# Reading the interface of a minibinder for RsfS

The target is ribosomal silencing factor RsfS from Wohlfahrtiimonas.

Target sequence: MSEAMKNIVETTLDDMKGVDIKVFDVSEIVKYTDWAVIVTGTSSTHLKAMANKLEINMKEQGHTVIGIEGVESGNWVLQDYGDIVVHIMTKDAREFYQLEKLFI

Starting binder sequence: SLIFKIFKILEIKEPSIEDLKRAKKLLIELEKEIKENKEFQKPSRLYFILMIASILEARAKNAGVGEIDPEFEEEVKKVKKYLKELLEEKENQ

This is the structural model for those sequences.
């Protein structure tokens, strides 16, 4: 199940020209979810476009988003699908917050 | 929102120790809000706040806040522990 979601997420973000897509197996680190995906968008508009397309594609495959956080920031959007959590960030936010250190 | 206020502090490129202490105070206020209002306990939000708390903890460690405020790290860890336990509780539903 989570492998199918992971594939849809990676494919969608790549098709939307997401930059530096990284996938982390966090099942041994955080009990809440199995996968953390981080991707860079080139602008706040690009973040929103990727987030929207991902939600549509996932819903078409039966995976309705459970929660959306961070839209107000304009530089970090979180989409929760249960087994996978997707972090869509601007380059500056990604470098500044260094979320990847939390996943290793 | 309290989450957004914390974000504005974390976006400071070279935050002072006082900036980080202000973010901690807001995080503790946010925890209180969550405890008092079960409607604020949406799992995705709890996870997001846990990530924010983890970033604050890392920033404070790098800034050496523990040398001036030795209780800082413990207070943030208590908030993180509460959030982790609450998330586990929601997963068992």
């Amino acid at each position: 199940m989570s492998e199918a979601m992971k594939n849809i997420v990676e494919t969608t973000l790549d098709d939307m020209k997401g930059v530096d897509i990284k996938v982390f197996d966090v099942s041994e680190i955080v009990k809440y979810t199995d996968w953390a995906v981080i991707v860079t968008g080139t602008s706040s508009t690009h973040l929103k476009a990727m987030a929207n397309k991902l939600e549509i594609n996932m819903k078409e495959q039966g995976h309705t988003v459970i929660g959306i956080e961070g839209v107000e920031s304009g530089n970090w959007v979180l989409q929760d699908y249960g087994d996978i959590v997707v972090h869509i960030m601007t380059k500056d936010a990604r470098e500044f917050y260094q979320l990847e250190k939390l996943f290793i | 929102s309290l989450i957004f206020k914390i974000f504005k502090i974390l976006e400071i490129k070279e935050p002072s120790i006082e900036d980080l202490k202000r973010a901690k105070k807001l995080l503790i206020e946010l925890e209180k809000e969550i405890k008092e209002n079960k409607e604020f306990q949406k799992p995705s939000r709890l996870y997001f706040i846990l990530m924010i708390a983890s970033i604050l903890e890392a920033r404070a460690k790098n800034a050496g806040v523990g040398e001036i405020d030795p209780e800082f790290e413990e207070e943030v860890k208590k908030v993180k522990k509460y959030l982790k336990e609450l998330l586990e509780e929601k997963e068992n539903q």

All structures and outcomes here are computed, so the rankings reflect predictions about the interface rather than measured affinities.

## Contacts around target D80 and Y32

Problem: How does S44T, in helix 3 of the binder, compare with the starting design?

Solution: It scores above the start and is carried forward. Both side chains rest against target G67 and D80, but serine hydrogen-bonds to target E69, whereas threonine bonds to D80. Binder R45 also loses a backbone hydrogen bond to E69. The added methyl group may hold the hydroxyl in a useful orientation while adding little bulk.

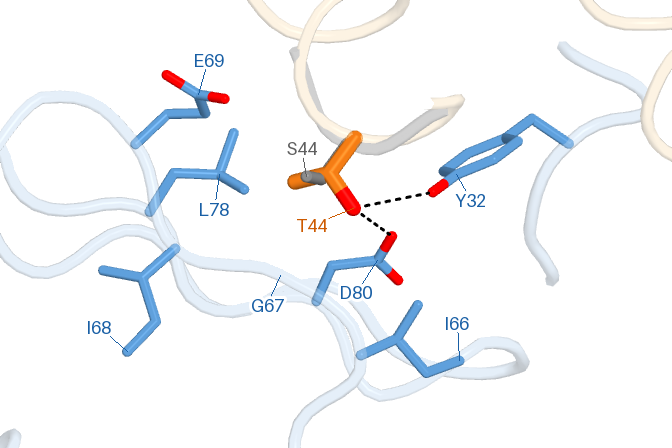
S44T near target G67, E69 and D80, with the old side chain gray, the new one orange and target residues blue. The close-ups each come from a single predicted structure, whose polar contacts are dashed; the text counts only contacts that most of the models share.

Problem: With T44 in place, what does Y47K do in the same helix?

Solution: Predicted affinity is about unchanged, and Y47 stays. Tyrosine lies against target V30, Y32, L78 and V85. Lysine keeps only Y32 from that set but adds a salt bridge to target D80, which may offset the lost hydrophobic packing.

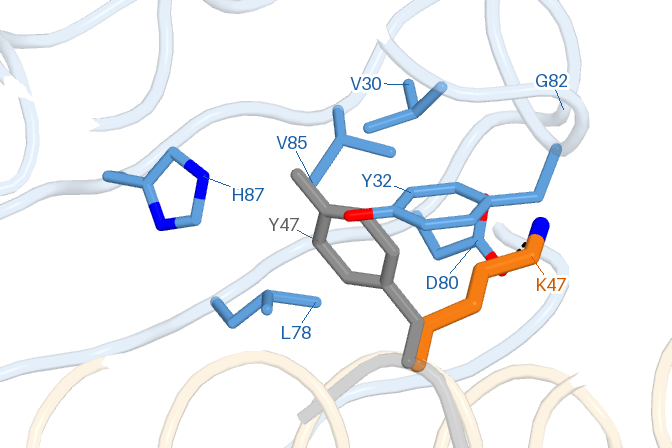
Y47K among target V30, Y32, L78, D80 and V85.

Problem: E91K reverses a charge in binder helix 4. Where does this design rank?

Solution: It ranks higher, so K91 joins T44 in the best design so far. The side chain still touches target Y32, while its hydrogen bond moves from the backbone of Y32 to that of target K31. Lysine's amino group may suit the backbone carbonyls of this loop. Binder Y47 also gains packing and a hydrogen bond with target H87, so some benefit could be indirect.

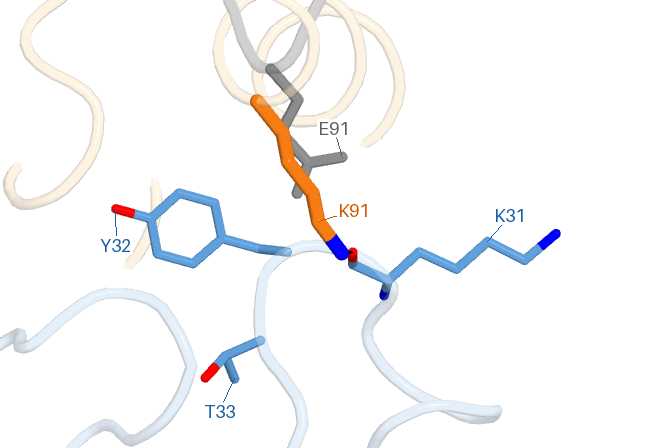
E91K beside target K31, Y32 and T33.

## Binder helix 1 and the surface around target S73

Problem: What follows from F7R, which trades an aromatic ring in helix 1 for a charged chain?

Solution: The design scores about level with the best so far, and F7 is retained. Phenylalanine contacts target S73, W76 and Y97. Arginine still lies along W76 and hydrogen-bonds to target S73, N75 and Y97. Elsewhere, binder E11 gains contact with Y97, while binder Y47 loses target H87. These gains and losses appear to cancel.

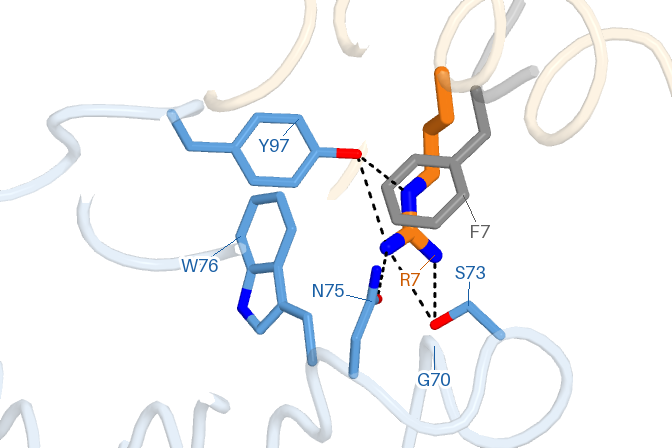
F7R with target S73, N75, W76 and Y97.

Problem: How does the binder fare with F7A at the same position?

Solution: Its predicted affinity is lower. Alanine only grazes target Y97 and reaches neither S73 nor W76. Binder E11 picks up a hydrogen bond to Y97, but that apparently cannot replace the surface the ring covers.

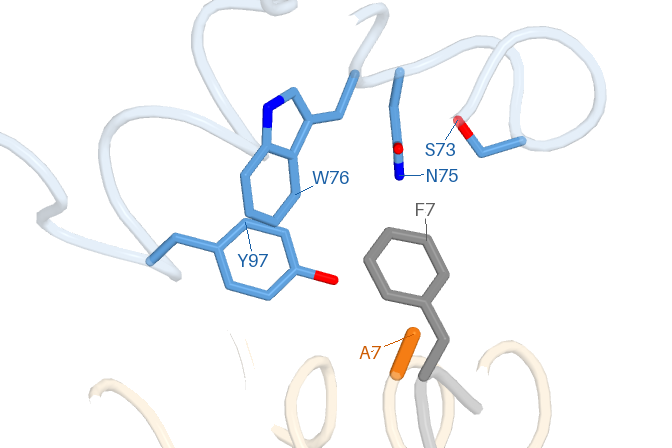
F7A facing target S73, W76 and Y97.

Problem: One helical turn away, what is the effect of the binder mutation F4E?

Solution: This design scores below the best so far. Phenylalanine makes only a glancing contact with target E72, and glutamate puts a second negative charge near it. Repulsion is the likely cost, though binder F48 also loses its contact with target L78.

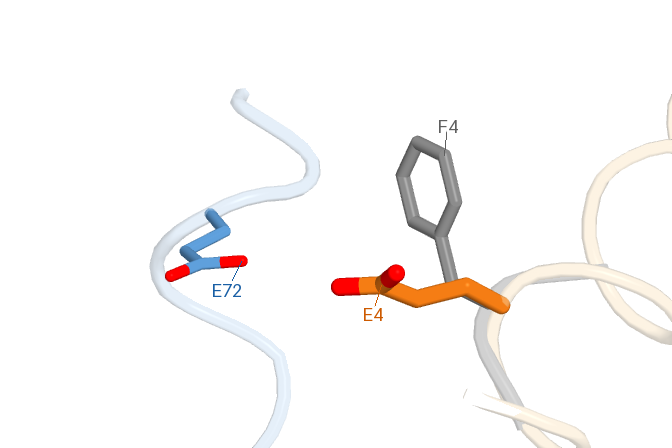
F4E next to target E72.

Problem: Where does F7L, with a branched hydrophobic side chain, place the binder?

Solution: It ranks lower, and F7 stays. Leucine keeps the ring's contacts with target W76 and Y97 but misses S73, while binder L10 newly touches Y97. Hydrophobic character alone seems insufficient at position 7, where reach and shape probably matter too.

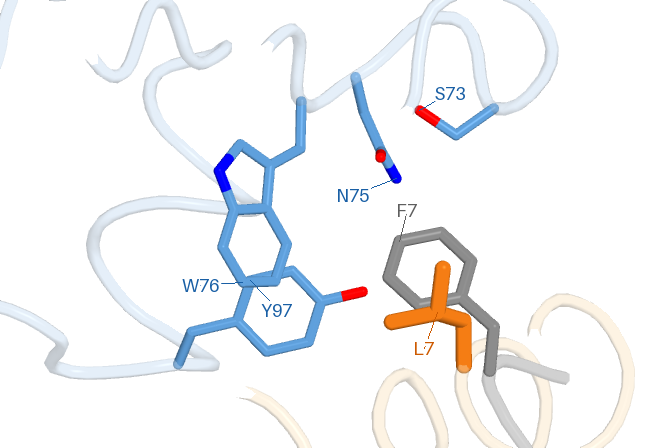
F7L alongside target S73, W76 and Y97.

## Binder helix 3 across the target's strands

Problem: F48L makes the same exchange of side chains in helix 3. How does it compare?

Solution: It scores far below the best design so far. Binder F48 spans target E69, G70, W76 and L78. With leucine, the binder cannot be placed reliably, so there are no new contacts to interpret. The broad, flat ring may be needed to seat the helix on this patch.

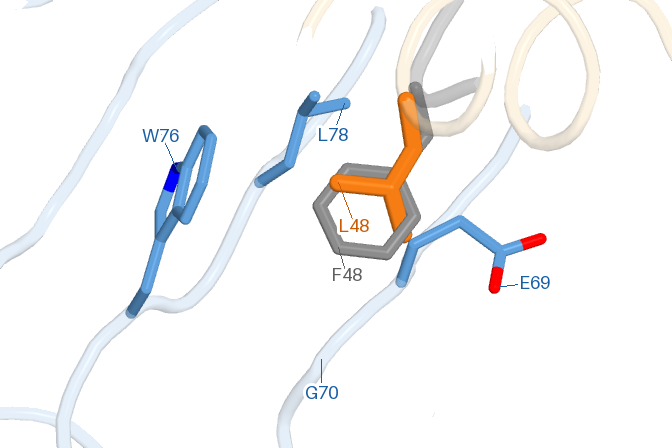
F48L with target E69, G70, W76 and L78.

Problem: What happens when the neighbouring binder residue takes the mutation Y47M?

Solution: Predicted affinity is lower. Tyrosine contacts target V30, Y32, L78 and V85 and hydrogen-bonds to H87. The methionine design sits differently, with residue 47 against target W76, Y97 and L99. Lacking both tyrosine's hydroxyl-bearing ring and lysine's charge, methionine may have too little to hold it at the original site.

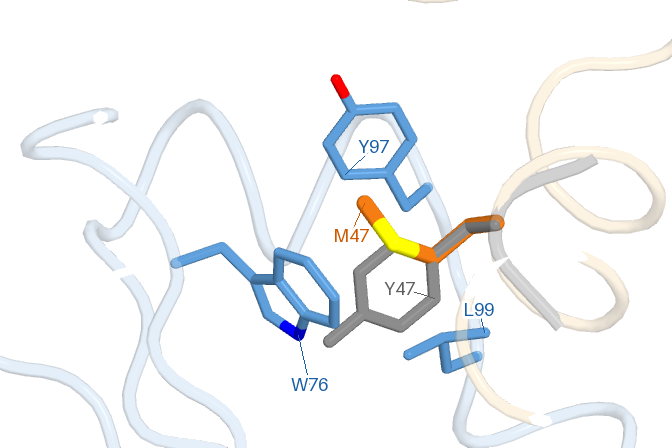
Y47M near target W76, Y97 and L99, with the old binder laid onto the new pose.

Problem: Farther along binder helix 3, how does I55W rank?

Solution: It ranks far lower. Isoleucine fits among target W76, Y97 and L99, whereas the tryptophan design has no dependable modelled position. A plausible reading is that this hydrophobic site has too little room for an indole ring.

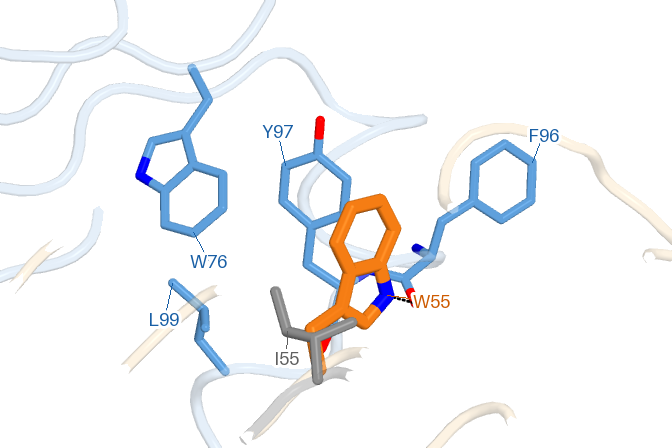
I55W among target W76, F96, Y97 and L99.

Problem: R45K exchanges one positive binder residue for another. What is the result?

Solution: The predicted affinity is much lower. Arginine both lies against target E69 and forms a salt bridge with it, while lysine keeps only the bridge. Binder Y47 also loses its hydrogen bond to target H87, and binder F48 its contact with target L78. Arginine's flat guanidinium group may position the helix in a way that charge alone does not.

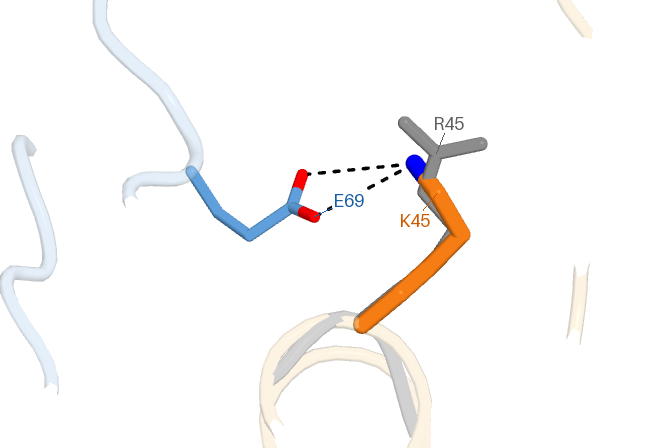
R45K opposite target E69.

Problem: How does the design respond to P43L, near the start of binder helix 3?

Solution: It falls far below the best design so far. Proline rests on target Y32, and the leucine design yields no trustworthy arrangement of the complex. Proline often stacks well on aromatic rings and suits the beginning of a helix, so either role could be what is lost.

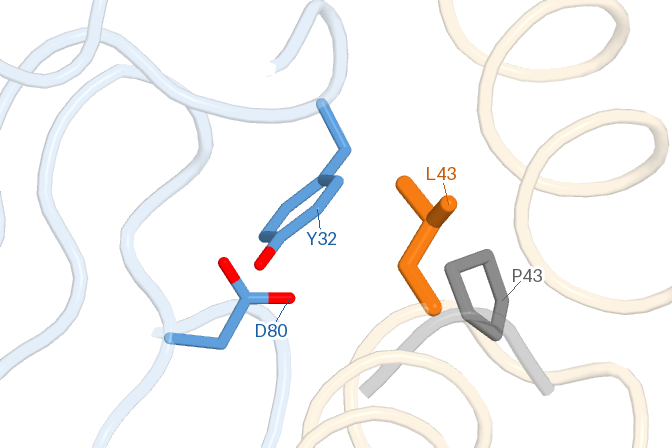
P43L beside target Y32 and D80.

Problem: What does T44N, which swaps a hydroxyl for an amide, do to the binder?

Solution: The design ranks much lower, so T44 remains. Threonine sits against target G67 and D80 and hydrogen-bonds to the latter. With asparagine, the binder's placement is uncertain. Since serine and threonine both fit, the site may accept only a compact polar group.

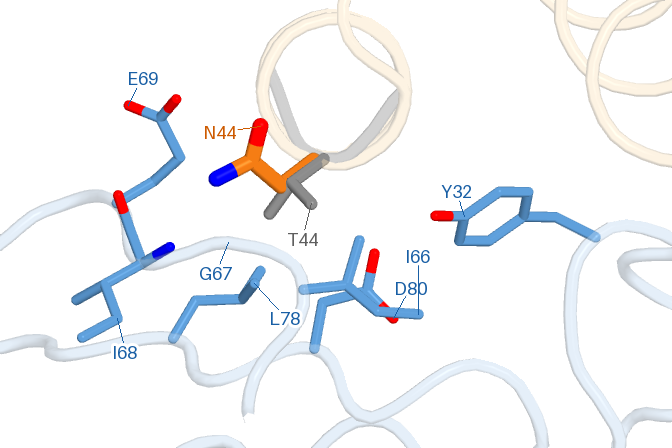
T44N near target G67, E69 and D80, with the variant laid onto the earlier design's pose.

## Contacts around target W76, Y97 and L102

Problem: Back in binder helix 1, how does F7M compare with the best design so far?

Solution: It scores far above it, and M7 is carried forward with T44 and K91. Of the ring's packing against target S73, W76 and Y97, methionine keeps W76, and it adds a backbone hydrogen bond to Y97. Binder L10 and E11 now both touch Y97, E11 with a hydrogen bond, while binder K13 leaves target F96.

A long, flexible, uncharged side chain may let the helix settle against Y97 while still covering W76. The L10 and E11 gains each appear with other mutations at position 7, however, so neither alone explains the size of the effect.

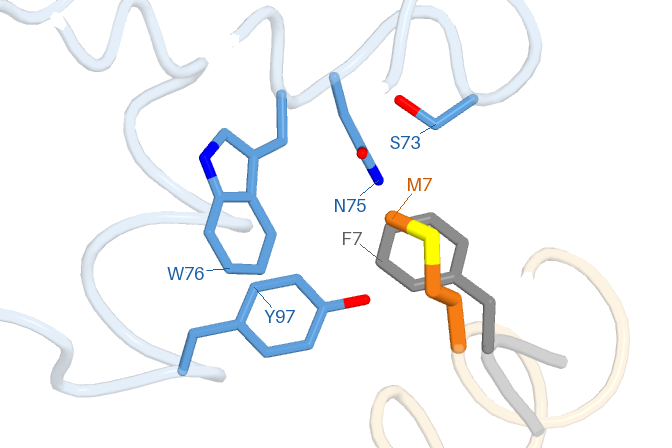
F7M with target S73, N75, W76 and Y97.

Problem: With M7 included, what comes of S54I in binder helix 3?

Solution: Predicted affinity is far lower, and S54 stays. Serine touches target L102, but the isoleucine design adopts another pose, with residue 54 against target E69 and W76. The larger, branched side chain may not fit beside L102.

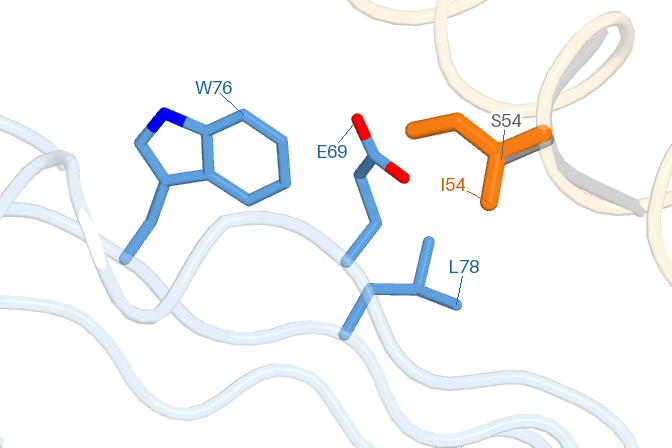
S54I near target E69, W76 and L78, with the old binder laid onto the new pose.

Problem: Where does the binder rank with F48I in the same helix?

Solution: It ranks far below the best design so far. Isoleucine retains the ring's contacts with target E69, W76 and L78 but loses G70, and binder K91 loses a hydrogen bond to the backbone of target Y32. These modest changes do not fully explain the drop. Together with F48L, it suggests that a branched aliphatic side chain cannot stand in for the flat ring.

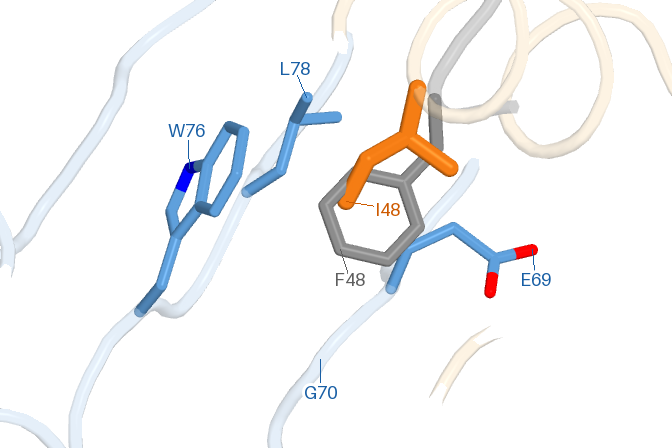
F48I facing target E69, G70, W76 and L78.

## The interface as a whole

The best design overall carries F7M, S44T and E91K. It ranks far higher than the start, and its interface is predicted with confidence.

Final binder sequence: SLIFKIMKILEIKEPSIEDLKRAKKLLIELEKEIKENKEFQKPTRLYFILMIASILEARAKNAGVGEIDPEFEEEVKKVKKYLKELLEEKKNQ

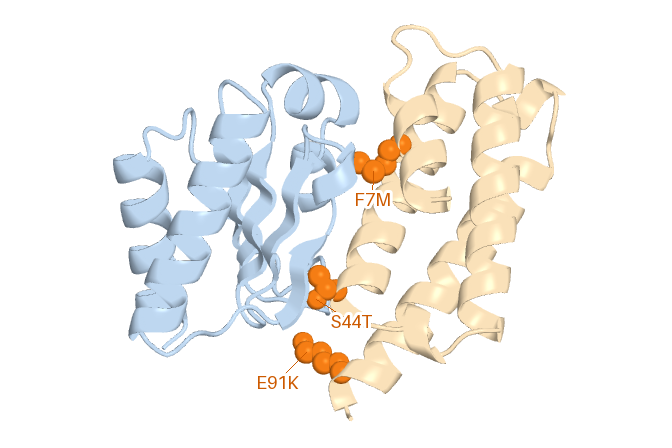
The final complex, with the target pale blue, the binder pale orange and side chains that differ from the start as orange spheres.

The predictions favor a binder whose helix 3 carries the core of the interface. It does best with proline at 43 against target Y32, threonine at 44 bonding to target D80, arginine at 45 paired with target E69, and phenylalanine at 48 across target G70, W76 and L78. Binder position 47 accepts tyrosine's packing or lysine's salt bridge. Position 54 suits a small serine beside target L102, and 55 a medium-sized hydrophobic residue against target W76 and Y97.

On the flanks, the predictions favor methionine at binder position 7, against target W76, and lysine at 91, bonding to the backbone of the target's K31–Y32 loop. They disfavor a negative charge near target E72, alanine or leucine at binder position 7, methionine at 47, and extra bulk at 43, 44, 54 or 55. Even seemingly conservative replacements of binder R45 and F48 sharply lower predicted affinity, so shape appears to count here as well as charge and hydrophobicity.